The target was middle component 6 of an ABC-three component system from Methanobrevibacter, possibly represented here by a single domain. Its binding site was a mostly helical surface on which hydrophobic side chains were bordered by charged residues and short stretches of loop.

Target sequence: MILPNKFLEEKDSLLYVGALLLDKLDVPSSVSELWNQVNDNKSVNNYERFIITLDMLYVLNLIELKNDKIRRINNDS

The binder was a 118-residue nanobody (VHH) with this starting sequence: QVQLQESGGGLVQAGGSLRLSCAASAADIIFEYMGWYRQAPGKERAAAAAALRSGLTGAADSVKGRFTISRDNAKNTVYLQMNSLKPEDTAVYYCAAVEDSPDYDLYWGQGTQVTVSS

Residues were numbered sequentially along each chain, without an antibody numbering scheme. All structures and all changes in binding were computed, and none was checked by experiment.

In the starting model, binder CDR1 residues Glu32 and Tyr33 lay against target Leu15 and against Leu14 and Met56, respectively. CDR2 covered target Met56 and Leu60, and its Ala59 formed a backbone-to-backbone hydrogen bond with target Val59. Framework residues met target Ile52, Asp55 and Tyr58, while CDR3 reached from target Glu9, Ser13 and Leu14 across to the helix bearing Glu48, Arg49 and Ile52. Each candidate was made from, and compared with, the best design so far, termed the incumbent.

The CDR3 mutation D103G left predicted binding essentially unchanged. Binder Asp103 had hydrogen-bonded to target Arg49 through its backbone, and glycine kept that bond, suggesting that the carboxylate was dispensable. The starting design remained the incumbent.

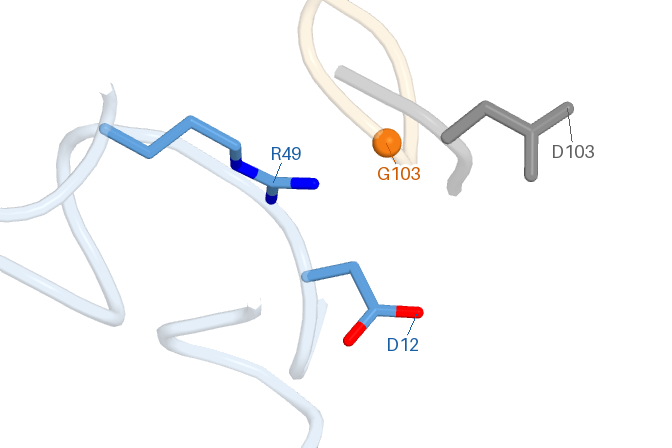
D103G beside target Asp12 and Arg49, with the old side chain in gray, the new residue in orange and target residues in blue. Here and below, any dashes link polar atoms that lie close in one sampled model; only those that persist from model to model count as bonds in the text.

A candidate combining E32Q, L52R and D100Q was a far poorer predicted binder and was discarded. Binder Glu32 had contacted target Leu15, Leu52 had rested on target Met56 and Leu60, and Asp100 had grazed target Ser13. The candidate could not be placed reliably on the target. A charged arginine may have suited the hydrophobic patch poorly, but its effect was not isolated.

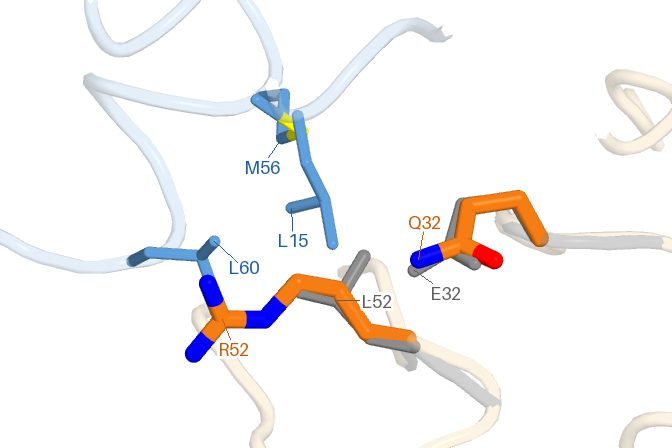
L52R and E32Q laid onto the incumbent's pose, with target Leu15, Met56 and Leu60.

Together, G58P, D100E and Y104K greatly reduced predicted binding and were not kept. Binder Tyr104 had lain against target Ser13, Leu14 and Arg49 and hydrogen-bonded to Thr53, whereas binder Gly58 and Asp100 had made only marginal contact. No dependable complex emerged. Lysine could have been repelled by target Arg49, and proline could have strained CDR2, although neither explanation was tested separately.

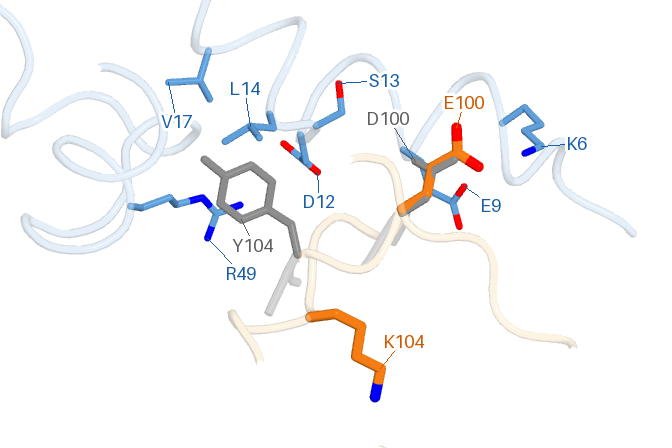
Y104K and D100E superimposed on the incumbent's pose, with target residues including Ser13, Leu14 and Arg49.

With A50V, G58Y and D103E, the nanobody was predicted to bind much more weakly, and the incumbent stood. Binder Ala50 and Gly58 had both just reached target Val59, and Asp103 had used its backbone to bond to target Arg49. The new binding mode was uncertain. Larger CDR2 side chains may have prevented the close approach of the backbones at target Val59.

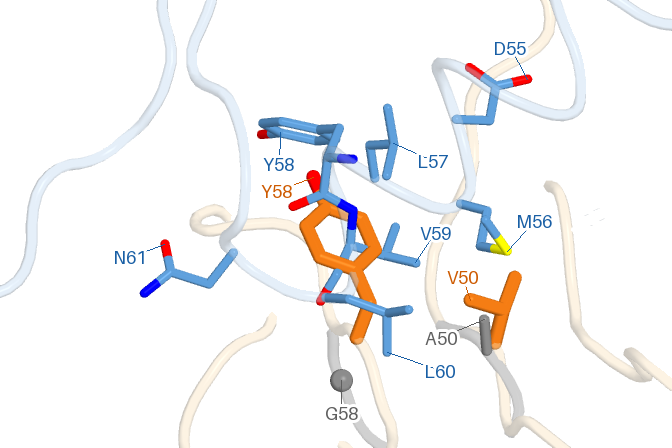
G58Y and A50V laid onto the incumbent's pose, beside target Asp55 through Asn61.

D100T alone made no appreciable difference to predicted binding and was not adopted. Binder Asp100 had brushed target Ser13, while threonine made no persistent contact. Elsewhere, binder Glu32 moved from target Leu15 to Ser13 and Leu14, gaining a hydrogen bond to the Leu14 backbone, and binder Tyr104 lost its packing against target Leu14 and Arg49. The gains and losses may have cancelled.

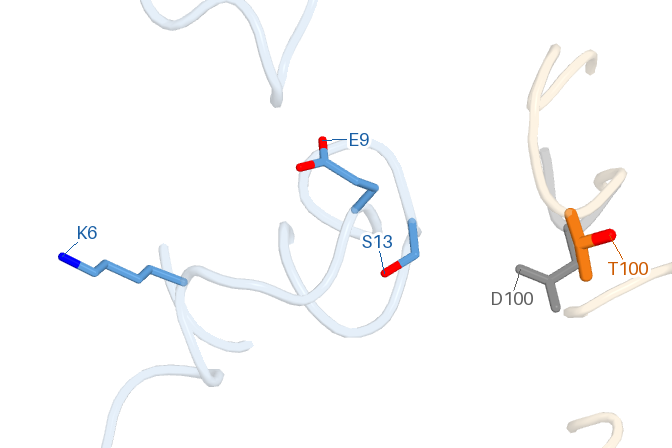
D100T with target Lys6, Glu9 and Ser13.

Predicted binding was sharply reduced by E32M, which was rejected. Binder Glu32 had rested against target Leu15, and with methionine the complex could no longer be modelled with confidence. Although a hydrophobic side chain might seem a natural neighbor for leucine, the result suggested that the carboxylate contributed something beyond packing.

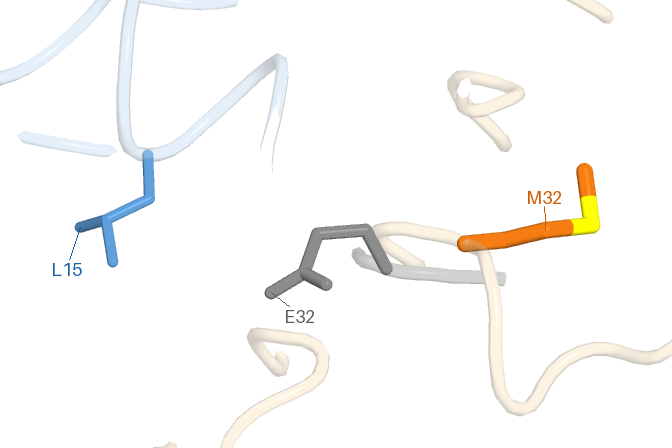
E32M next to target Leu15.

The combination of I30R, E32W and S101K gave a much poorer predicted binder and was dropped. Binder Ile30 had lacked a stable contact, Glu32 had met target Leu15, and Ser101 had skimmed target Asp12. No trustworthy pose was obtained. Loss of the glutamate was a plausible cause, given E32M, but the added positive charges could also have contributed.

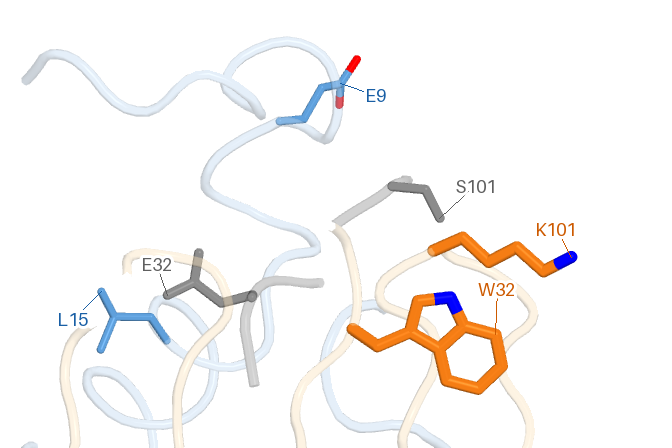
S101K and E32W with target Glu9 and Leu15.

Y104F improved predicted binding, and this candidate became the incumbent. Binder Tyr104 had contacted target Ser13, Leu14 and Arg49 and hydrogen-bonded to Thr53. Phenylalanine gave up that bond and settled against target Glu48, Arg49 and Ile52. Without the hydroxyl, the ring was presumably freer to fit the nonpolar surface formed by the isoleucine and the aliphatic stems of the charged residues.

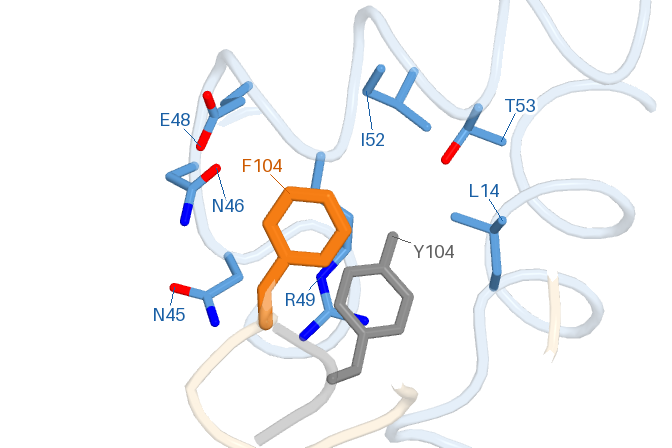
Y104F among target residues including Leu14, Glu48, Arg49, Ile52 and Thr53.

The L106W candidate was predicted to bind more weakly, so leucine was retained. Both side chains at this CDR3 position lay against target Glu48 and Ile52, and the contacts therefore did not explain the loss. The indole may have been too bulky for a surface shared with binder Phe104.

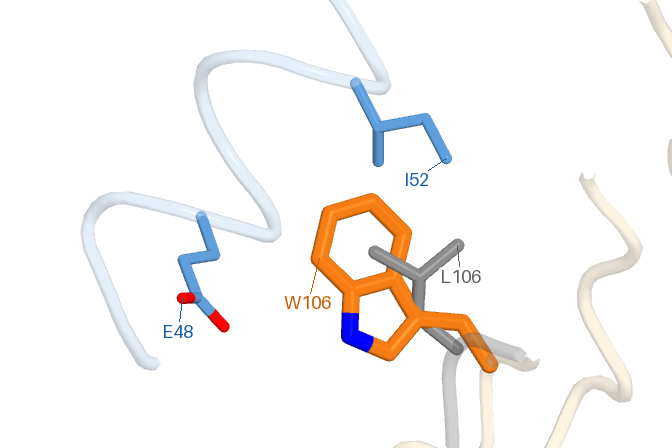
L106W against target Glu48 and Ile52.

Predicted binding was about the same after S54N in CDR2, and the mutation was not carried forward. Neither serine nor asparagine engaged the target consistently, as would be expected of a position outside the interface.

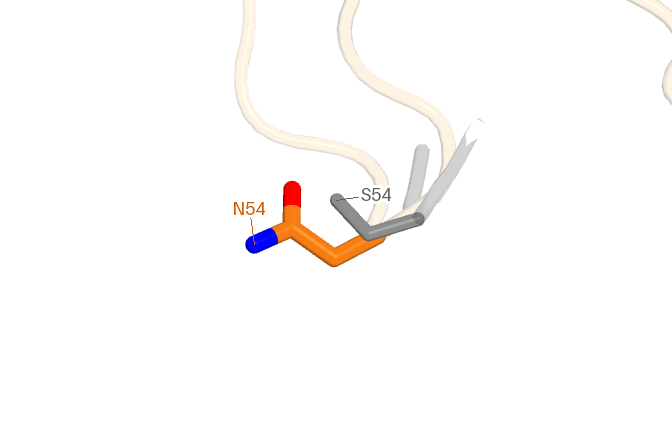
S54N, with no target residue near enough to be drawn.

A candidate carrying R53Y, D100T and D103G was predicted to bind more tightly and replaced the incumbent. Binder position 53 had no lasting contact before or after. In the Y104F background, binder Asp100 had contacted target Ser13 and hydrogen-bonded to the Leu14 backbone. Thr100 instead packed against target Leu14, while binder Glu32 shifted its packing from target Leu15 to Ser13 and Leu14 and took up the backbone bond. Binder Gly103 formed a backbone hydrogen bond to target Asp12, where Asp103 had only grazed target Arg49.

These changes suggested a closer fit around target Asp12 to Leu14. However, D100T and D103G had each been neutral in the starting design and R53Y was never examined alone, so the gain could not be assigned to any one mutation.

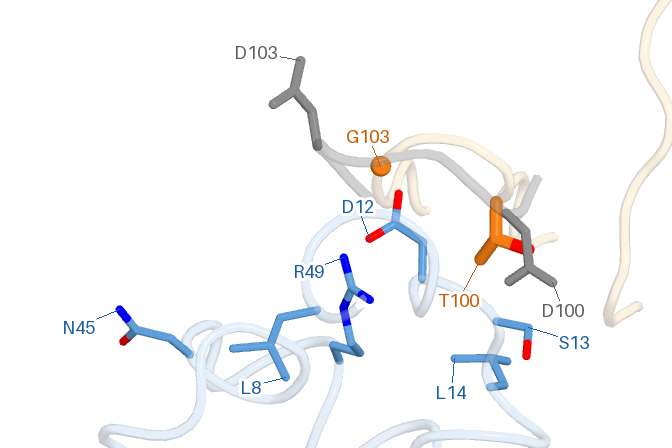
D100T and D103G with target residues including Asp12, Ser13, Leu14 and Arg49.

D105F left predicted binding effectively unaltered and was not retained. Although flanked by the interface residues Phe104 and Leu106, this binder position held no steady contact as either aspartate or phenylalanine. The added ring apparently found no target surface to cover.

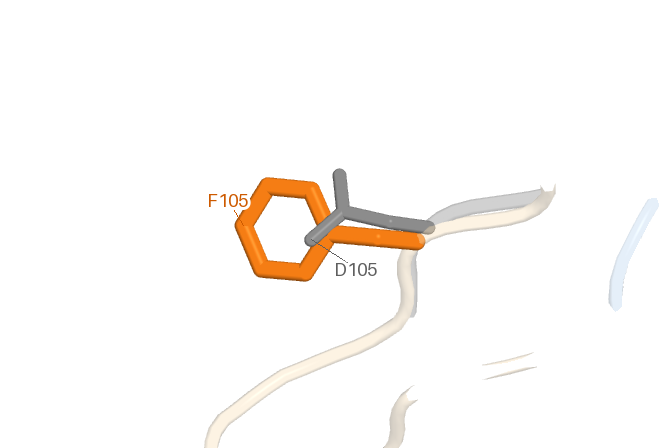
D105F, with no target residue close enough to be shown.

G58Y, A59Y and F104Q together produced a far poorer predicted binder, which was set aside. Binder Gly58 had lightly touched target Val59 and Leu60, Ala59 had paired with the backbone of target Val59, and Phe104 had spanned target Leu14, Glu48, Arg49 and Ile52. The candidate's placement was unresolved. Crowding in CDR2 and the exchange of the CDR3 ring for a polar amide were both plausible causes.

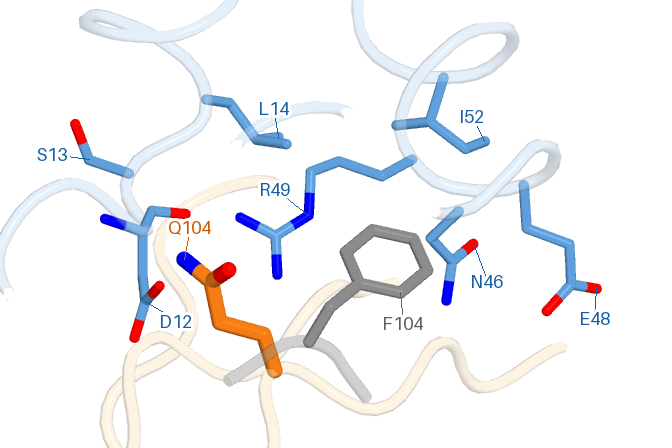
F104Q laid onto the incumbent's pose, with target residues including Leu14, Glu48, Arg49 and Ile52.

The CDR3 mutation V98I reduced predicted binding, and valine was kept. Isoleucine preserved the contact with target Leu14 and also reached Ile52, but binder Thr100 lost its contact with target Leu14 and binder Gly103 lost its bond to target Asp12. The extra carbon may have displaced the loop at a cost greater than the new contact repaid.

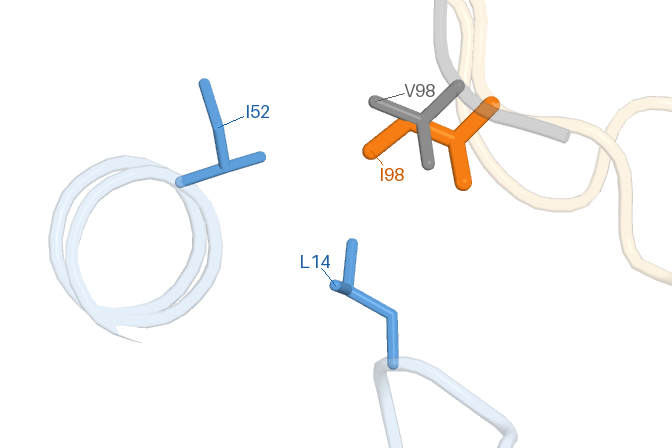
V98I with target Leu14 and Ile52.

When S54N was introduced into the current incumbent, predicted binding was again little changed. Asparagine came just within reach of target Leu15, where serine had made no stable contact, and binder Glu32 gained a contact with target Phe7. These peripheral additions seemed to count for little, and the incumbent was retained.

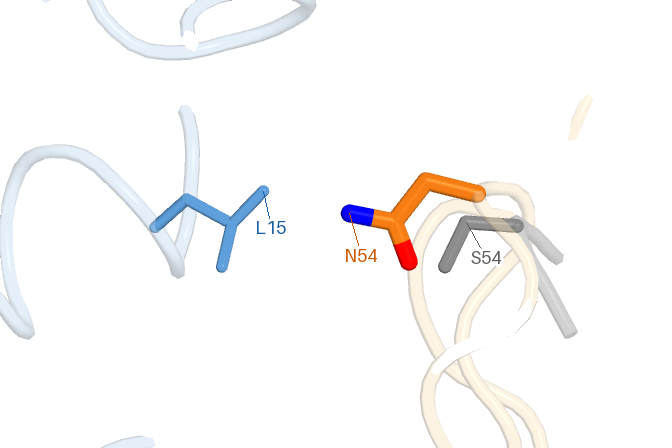
S54N near target Leu15.

The candidate with E32D, Y33F and F104D was predicted to bind far more weakly and was rejected. Binder Asp32 still met target Ser13 and Leu14 and bonded to the Leu14 backbone, but lacked the bond that Glu32 also made to the Leu15 backbone. Binder Phe33 kept the tyrosine's contacts with target Leu14 and Met56 and added Ile52. Binder Asp104 left the surface that phenylalanine had covered and only skirted target Asn45 and Asn46. In CDR3, Thr100 and Gly103 lost their contacts, while Pro102 came against target Asp12. Replacing the ring with a carboxylate near target Glu48 was probably costly, although the mutations were not separated.

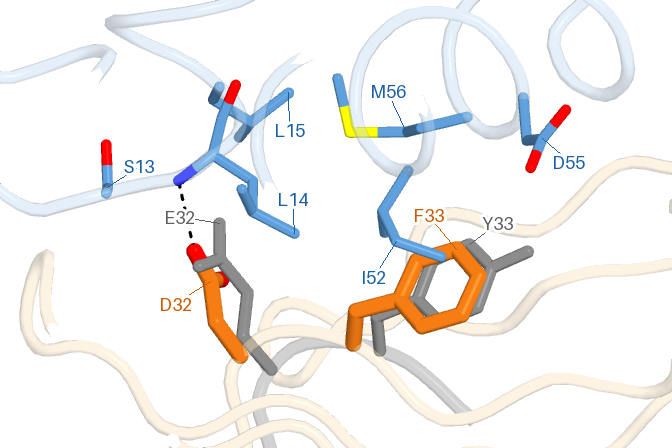
E32D and Y33F with target residues including Ser13, Leu14, Leu15, Ile52 and Met56.

E32V greatly reduced predicted binding and was not adopted. Valine contacted target Leu14 and Leu15, but its side chain could not reproduce the glutamate's hydrogen bonds to their backbone. Binder Thr100, Gly103 and Phe104 also lost contact with target Leu14, Asp12 and Glu48, respectively. Together with E32M, this suggested that hydrophobic packing could not replace a polar anchor at this position.

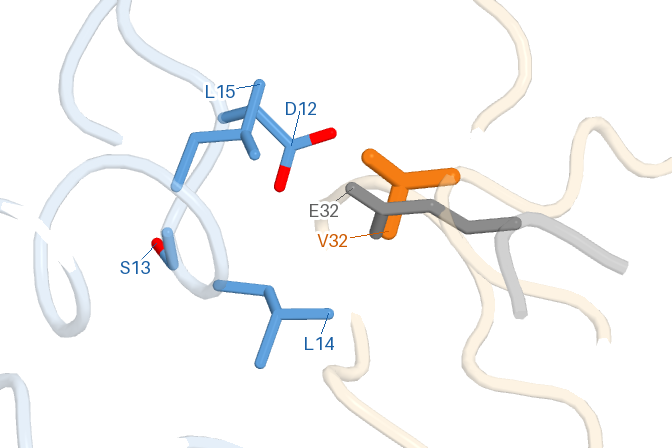
E32V beside target Asp12, Ser13, Leu14 and Leu15.

The best design overall carried R53Y, D100T, D103G and Y104F. It was a far better predicted binder than the starting nanobody, and its interface was modelled with moderate confidence.

Final sequence: QVQLQESGGGLVQAGGSLRLSCAASAADIIFEYMGWYRQAPGKERAAAAAALYSGLTGAADSVKGRFTISRDNAKNTVYLQMNSLKPEDTAVYYCAAVETSPGFDLYWGQGTQVTVSS

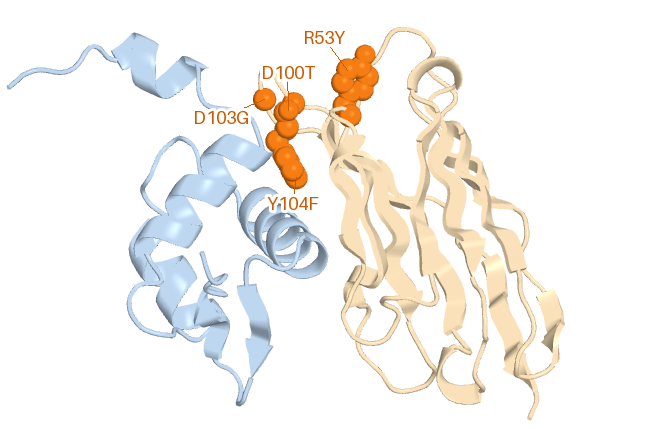
The whole final complex, with the target in pale blue, the binder in pale orange and the side chains that differ from the start as orange spheres.

Overall, the predictions favored a binder that covered target Leu14, Ile52 and Met56 with closely fitting nonpolar groups and formed hydrogen bonds around them. The clearest preferences were for glutamate at binder position 32, able to reach the backbone of target Leu14 and Leu15, and for phenylalanine at position 104, against target Leu14, Glu48, Arg49 and Ile52. Binder Val98 and Leu106 were preferred to the larger residues tried, and Thr100 and Gly103 were favored as a set with Tyr53. Binder Tyr33 and Leu52 on target Met56, Tyr37 bonded to target Asp55, and Ala59 paired with target Val59 also carried the modelled interface, although none was varied alone.

The predictions disfavored hydrophobic replacements for binder Glu32 and extra bulk at positions 98 and 106. On the weaker evidence of combined mutations, they also disfavored charged or amide side chains at 104, arginine at 52, and larger residues at 50, 58 and 59. The mutations tried at the outlying positions 54 and 105 offered no predicted benefit.